# Substitutions in a minibinder against a CopG ribbon-helix-helix protein

A tryptophan on a helix near the end of the target chain was the landmark of this site. Leucines, an isoleucine and a tyrosine lay around it, while another helix supplied a more polar stretch of asparagine, lysine and glutamine. The target was a ribbon-helix-helix protein CopG domain-containing protein, and its partner was a 90-residue minibinder.

Target sequence: MTTITVRIYTPLNENLEKISYQTGILKSSLILYAINDIIRNSKVNELQSISYKSDDTVRSTLRIPGVLKELLEKTAKENNLSVNSLINNAVHSFCISHWLIYL

Starting binder sequence: SEEDERRYRRIPRRQLEEYMRLYKEAKRKMGTPSEEASKLFNQIESLFSDFLVLLKKYREGEVSNKEFVRIAKSIAKKIARLLKEVKKLL

All structures and effects on binding were a model's computed judgments of the interface, and none was measured.

At the start, the binder's first helix laid Glu17, Met20 and Lys24 along the hydrophobic patch formed by target Ile96, Trp99, Leu100 and Leu103. Its second helix met both that patch and the stretch bearing target Asn15, Lys18, Tyr21 and Gln22. Each round altered the running best, the top design up to that point, and was judged against it.

## Round 1: Arg13→Lys

Arg13→Lys was predicted to improve binding. In the binder's first helix, arginine had only grazed target Leu103, whereas lysine settled against it, although binder Met20 lost touch with target Ile96. The slimmer lysine may have presented its methylene chain more readily to the leucine. This variant became the running best.

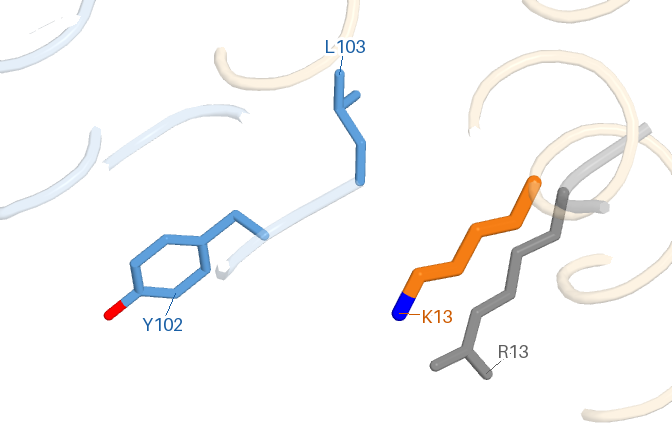
Arg13→Lys beside target Tyr102 and Leu103, with the old side chain gray, the new one orange and target residues blue. Only one of the repeated predictions is pictured each time, with dashes for its possible hydrogen bonds; some don't hold up in repeat predictions, and the text doesn't count them.

## Round 2: Ser49→Val

Next to the running best, the Ser49→Val variant was predicted to bind the target worse. Ser49, in the second helix, had hydrogen-bonded to target Asn15 and Trp99. Valine still lay against target Asn15 and Lys18 and reached Cys95, but had no hydroxyl for those bonds. The binder shifted, gaining some contacts while its Lys13 and Glu17 left target Leu103 and its Met20 left Trp99. Serine stayed.

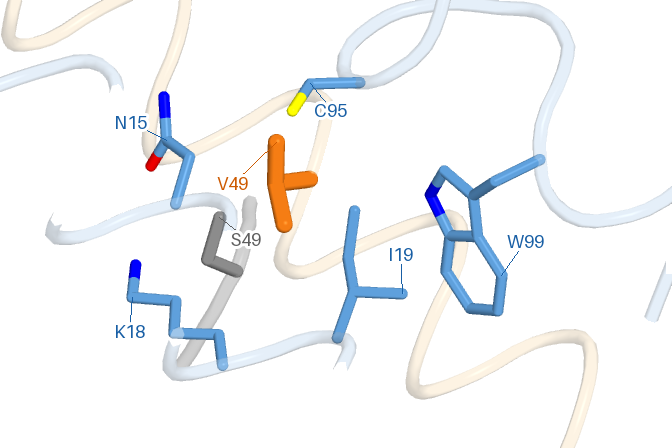
Ser49→Val among target Asn15, Lys18, Ile19, Cys95 and Trp99.

## Round 3: Tyr23→Trp/Pro33→Lys

Due to Tyr23→Trp/Pro33→Lys, the modelled interaction was severely undermined. Tyr23, in the first helix, had skimmed target His92, Ile96 and Trp99, and Pro33, in a loop, had brushed target Ser49, Ile50 and Ser51. The variant could not be placed reliably and was dropped. Crowding by the larger ring or loosening of the loop could have been responsible, but the effects were not separable.

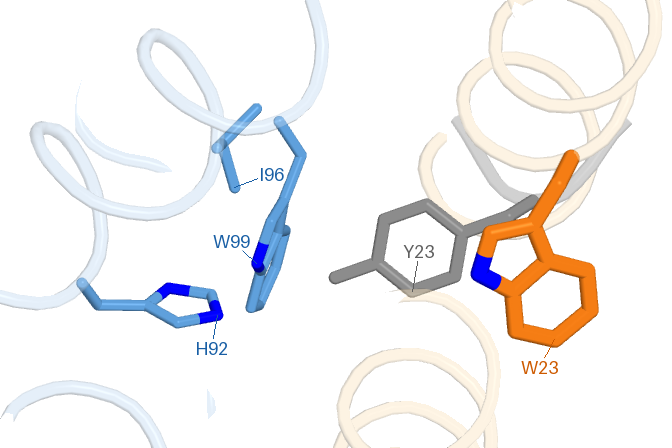
Tyr23→Trp overlaid on the earlier pose, near target His92, Ile96 and Trp99.

## Round 4: Leu52→Ile

It seemed that Leu52→Ile left predicted affinity for the target far lower. Leu52, in the second helix, had nestled among target Gln22, Trp99 and Tyr102, and its isomer gave no dependable arrangement of the complex. Isoleucine branches closer to the backbone, which suggested that shape mattered here beyond hydrophobicity. Leucine was retained.

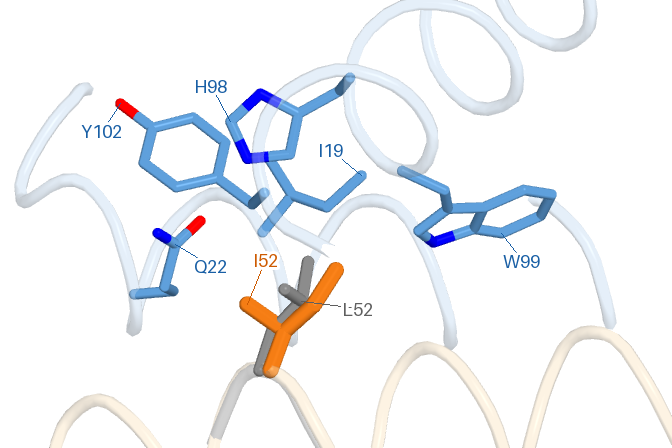
Leu52→Ile overlaid on the earlier pose, among target Ile19, Gln22, His98, Trp99 and Tyr102.

## Round 5: Lys13→Met

With Lys13→Met, binding was expected to decrease sharply relative to the running best. Lysine had rested against target Leu103, but with methionine the binder's position became uncertain. Methionine would ordinarily suit a leucine neighbor, so that contact did not explain the result, and the lost charge may have mattered. Lysine stayed.

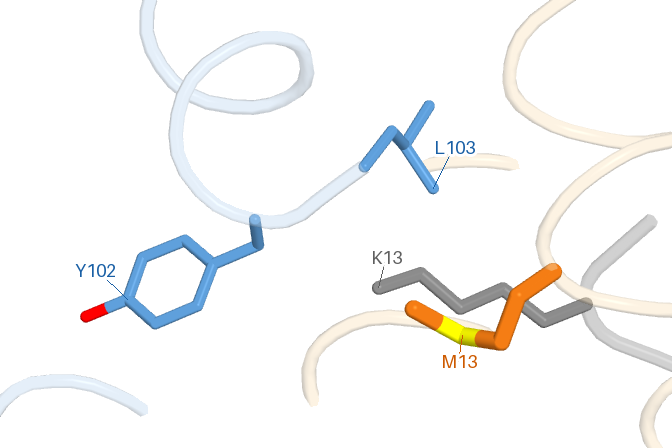
Lys13→Met beside target Tyr102 and Leu103.

## Round 6: Asp50→Asn

Asp50→Asn greatly weakened predicted binding. Asp50, in the second helix, had formed a salt bridge with target Lys18. Asparagine has nearly the same size but no charge, and the variant found no convincing placement. The charge pairing was therefore probably important, and aspartate was kept.

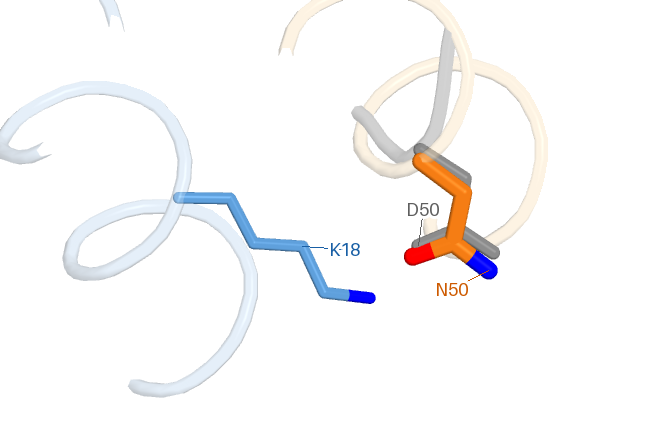
Asp50→Asn overlaid on the earlier pose, next to target Lys18.

## Round 7: Lys13→Arg/Thr32→Glu

Next to the running best, the Lys13→Arg/Thr32→Glu variant was computed to bind worse. Arginine touched target Leu103 and hydrogen-bonded to the backbone of Tyr102. In the binder's loop, Glu32 bonded to target Ser49, which threonine had scarcely reached. Binder Lys56, however, lost a hydrogen bond to the backbone of target Tyr21. The new bonds brought no net benefit, and the pair was set aside with neither substitution singled out.

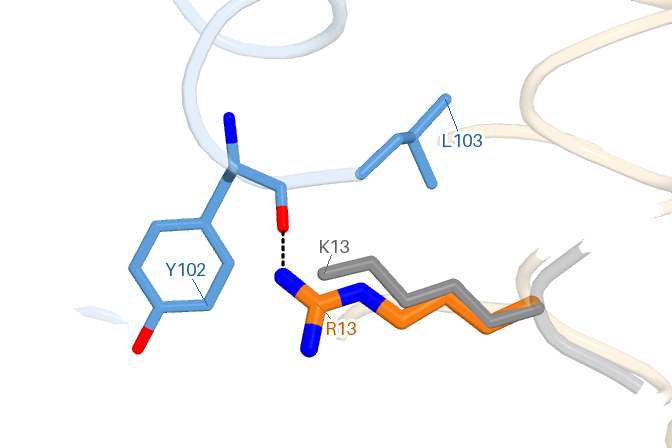
Lys13→Arg beside target Tyr102 and Leu103.

## Round 8: Ser49→Ala

Due to Ser49→Ala, the predicted interaction was undermined. Alanine preserved the packing against target Asn15 and Lys18 but gave up the hydrogen bonds to Asn15 and Trp99, and binder Lys56 again lost its bond to target Tyr21. Since alanine adds no bulk, the missing hydroxyl was the likeliest cause. Serine remained.

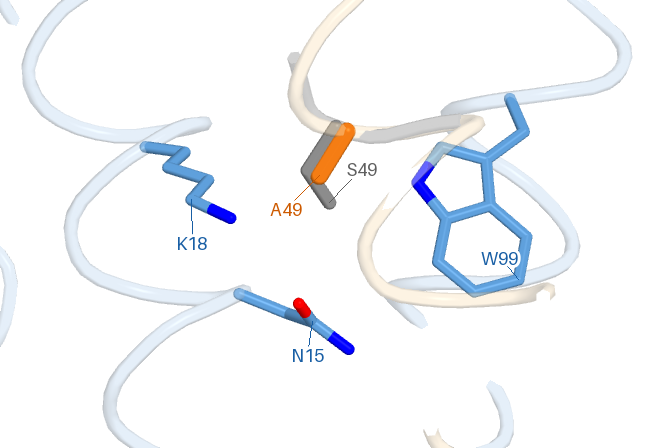
Ser49→Ala among target Asn15, Lys18 and Trp99.

## Round 9: Arg6→Glu

Arg6→Glu appeared to leave predicted affinity higher. Neither side chain, early in the first helix, made lasting contact with the target, so the contacts did not explain the gain. The charge reversal may have acted on the helix itself or at long range. The bond from binder Lys56 to the backbone of target Tyr21 vanished here too, suggesting that it was dispensable. Glu6 joined Lys13 in the running best.

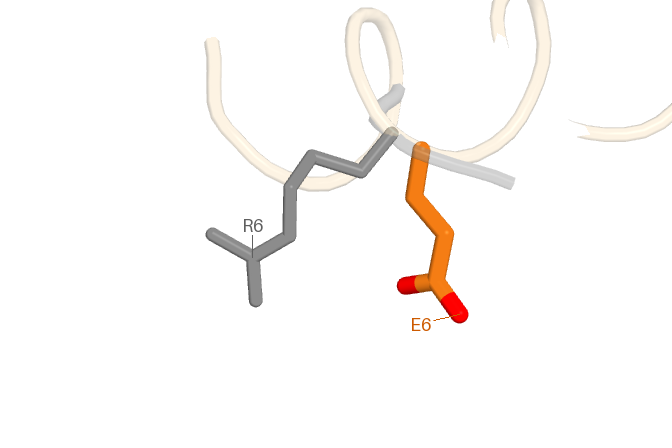
Arg6→Glu, with no target residue near enough to be drawn.

## Round 10: Leu16→Met/Lys24→Gln

Once Leu16→Met/Lys24→Gln was introduced, binding was expected to increase relative to the running best. Both positions lay in the first helix. Met16 touched target Leu103 more lightly than leucine had, while Gln24 lay against target Leu100 as lysine had. Binder Leu52 gained contact with Leu103, and binder Glu17 lost it. Removing a charge beside the hydrophobic patch may have helped, but neither substitution was tested alone. Both were carried forward.

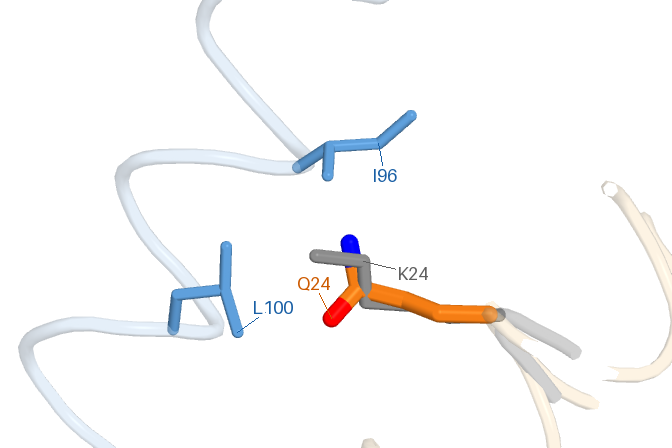
Lys24→Gln near target Ile96 and Leu100.

## Round 11: Met20→Gln/Phe51→Gly

Met20→Gln/Phe51→Gly was predicted to weaken binding drastically. Met20, in the first helix, had spanned target Trp99, Leu100 and Leu103, and Phe51 had met Leu103 from the second. No trustworthy complex emerged. A polar amide facing the hydrophobic patch, the loss of a ring and glycine's poor helix propensity were all plausible causes. The pair was discarded.

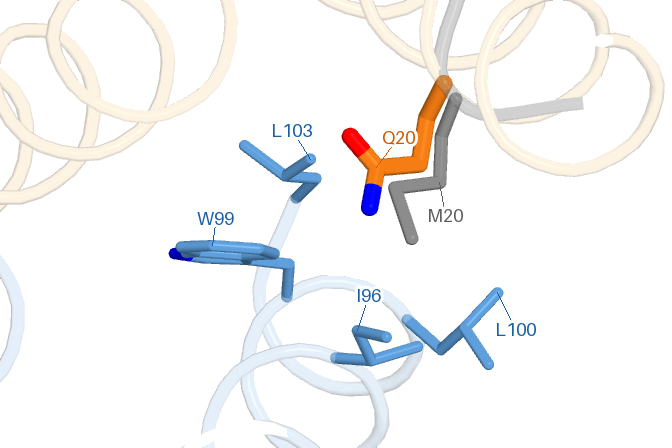
Met20→Gln overlaid on the earlier pose, facing target Ile96, Trp99, Leu100 and Leu103.

## Round 12: Phe51→Leu

Next to the running best, the Phe51→Leu variant was predicted to bind far worse. Phenylalanine had leaned on target Leu103, and with leucine the binder could not be positioned with confidence. A smaller hydrophobic residue was apparently insufficient, perhaps because the ring reached farther or braced the binder's own helices. Phenylalanine stayed.

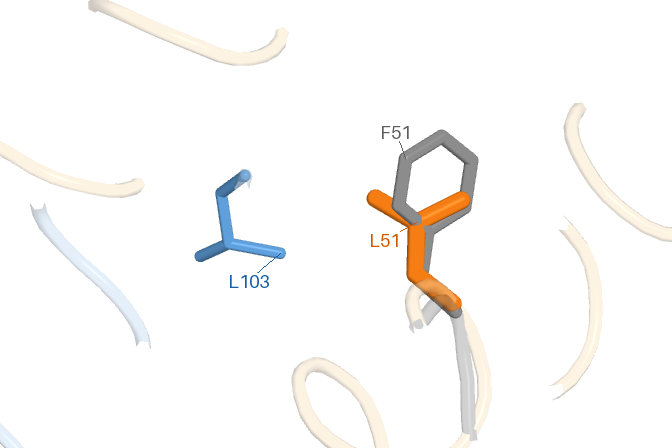
Phe51→Leu overlaid on the earlier pose, next to target Leu103.

## Round 13: Lys13→Arg/Ser38→Thr

Under Lys13→Arg/Ser38→Thr, the modelled strength of the interaction was essentially undisturbed. Arginine traded packing against target Leu103 for a hydrogen bond to the backbone of Tyr102. In the second helix, Thr38 grazed target Ser51 as serine had and also brushed target Tyr9, to which binder Asn42 now bonded. These changes may have been minor or may have cancelled. The running best was unchanged.

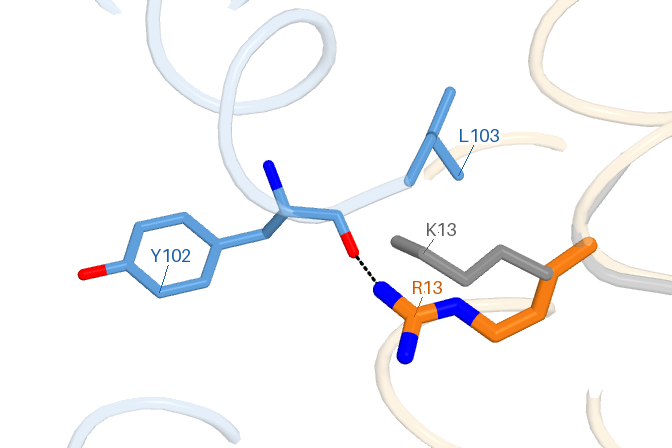
Lys13→Arg with target Tyr102 and Leu103.

## Round 14: Ser49→Asn

It seemed that Ser49→Asn left computed affinity much lower. Serine's bonds to target Asn15 and Trp99 gave way to a complex with no reliable geometry. Asparagine can also form hydrogen bonds, so polarity alone appeared inadequate, and its amide may have been too large for the space. It was not adopted.

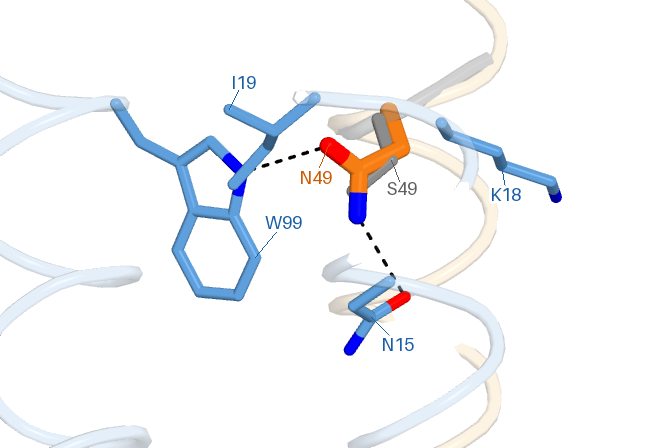
Ser49→Asn among target Asn15, Lys18, Ile19 and Trp99.

## Round 15: Leu52→Phe

With Leu52→Phe, binding was expected to fall steeply relative to the running best. Leucine by then sat against target Gln22, Tyr102 and Leu103, whereas phenylalanine left the binding mode unresolved. Together with the isoleucine result, this pointed to a recess that tolerated neither different branching nor a bulky ring. Leucine was kept.

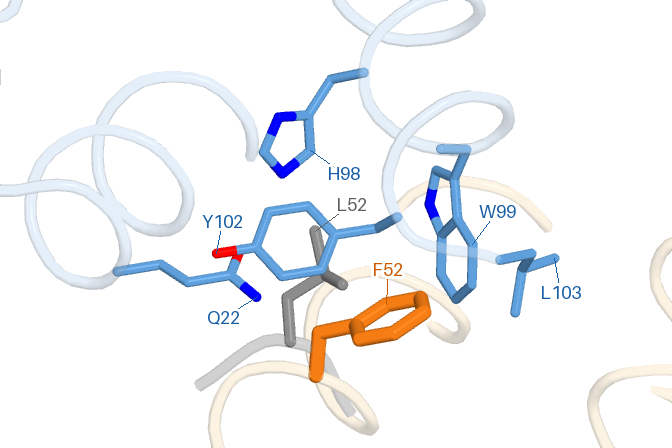
Leu52→Phe among target Gln22, His98, Trp99, Tyr102 and Leu103.

## Round 16: Ser49→Gln

Ser49→Gln greatly weakened predicted binding. Where serine had fitted among target Asn15, Lys18 and Trp99, glutamine yielded no credible placement. Its longer, more flexible arm probably carried the amide beyond the partners that the hydroxyl had reached. The running best stood.

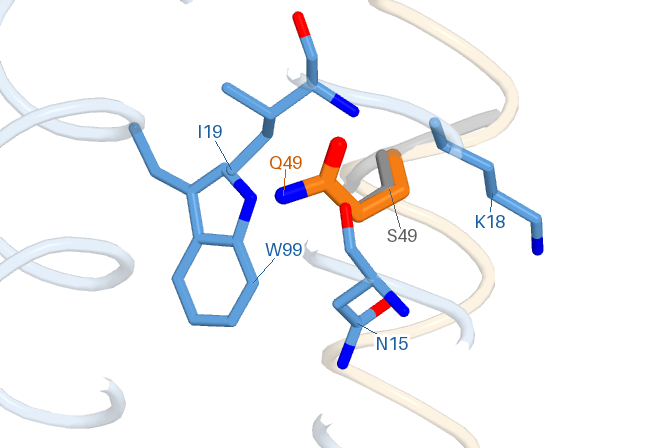
Ser49→Gln overlaid on the earlier pose, among target Asn15, Lys18, Ile19 and Trp99.

## Round 17: Ser49→Arg

Next to the running best, the Ser49→Arg variant was modelled as binding far worse. No well-defined interface replaced the one in which serine had bonded to target Asn15 and Trp99. Arginine presumably crowded the site, and its positive charge may also have repelled target Lys18. Serine was retained.

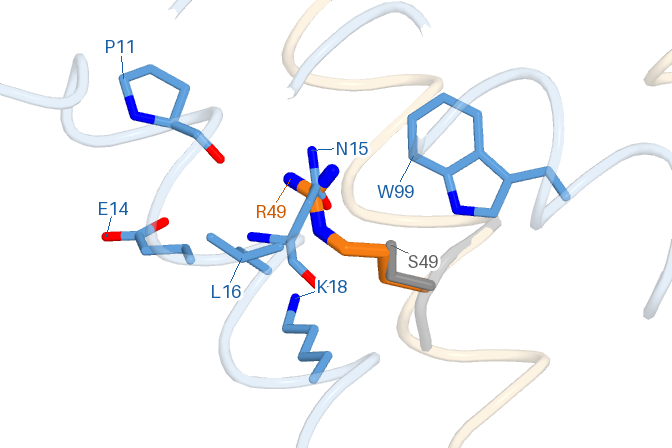
Ser49→Arg overlaid on the earlier pose, with target residues including Glu14, Asn15, Lys18 and Trp99.

## Round 18: Glu45→Leu

Due to Glu45→Leu, the predicted interaction was badly undermined. Glu45, in the second helix, had hydrogen-bonded to target His92 while lying against Trp99. Leucine did neither, making a backbone hydrogen bond to target Asn15 as the binder shifted. Binder Met16 moved onto the hydrophobic patch, while Met20 parted from target Trp99 and Leu103, and binder Gln24 from target Leu100. The carboxylate had probably helped hold the binder in register, and it stayed.

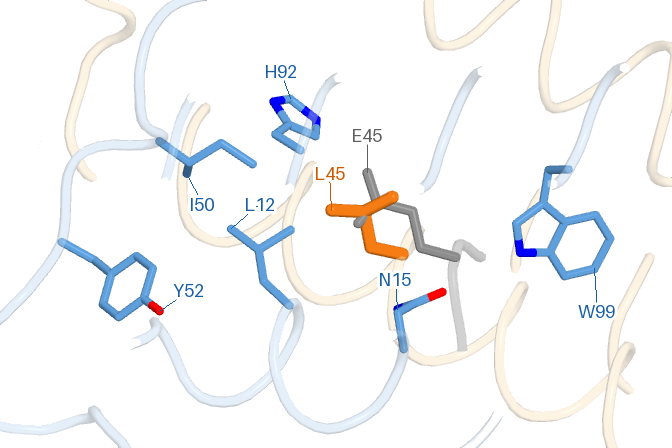
Glu45→Leu with target residues including Asn15, Tyr52, His92 and Trp99.

## The resulting design

The best design overall was that of round 10, carrying Arg6→Glu/Arg13→Lys/Leu16→Met/Lys24→Gln. It was predicted to bind far better than the start, with a confidently modelled interface. Every retained substitution lay in the first helix.

Final binder sequence: SEEDEERYRRIPKRQMEEYMRLYQEAKRKMGTPSEEASKLFNQIESLFSDFLVLLKKYREGEVSNKEFVRIAKSIAKKIARLLKEVKKLL

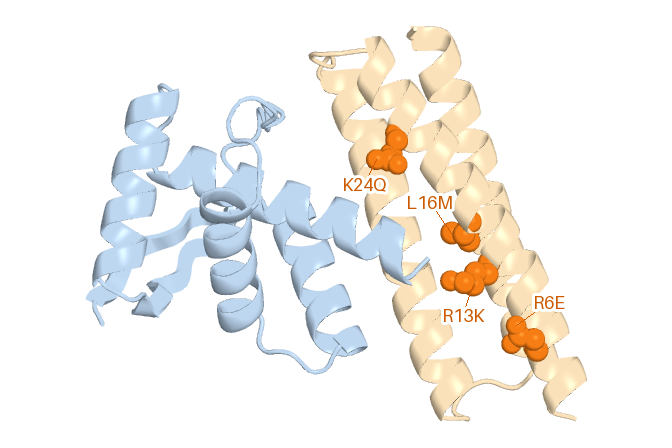
The whole final complex, with the target pale blue, the binder pale orange and side chains that differ from the start as orange spheres.

## What the target wanted from a binder

The predictions favored a second helix with closely matched side chains. Position 49 called for serine, small yet able to bond to target Asn15 and Trp99. Acidic residues flanked it, with Glu45 bonding to target His92 and Asp50 pairing with target Lys18. Binder Leu52 fitted against target Gln22, Tyr102 and Leu103, and binder Phe51 set a ring against Leu103. Binder Phe48 and Met20 also covered the hydrophobic patch, although the former was never varied and the latter never alone.

In the first helix, the predictions favored lysine at 13, glutamate at 6, and methionine at 16 together with glutamine at 24, all at the margin of the interface or outside it. They disfavored methionine at 13, enlarging Ser49 or removing its hydroxyl, neutralizing Glu45 or Asp50, and even conservative hydrophobic exchanges at 51 and 52. Additional hydrogen bonds at the rim were no assurance of better predicted binding.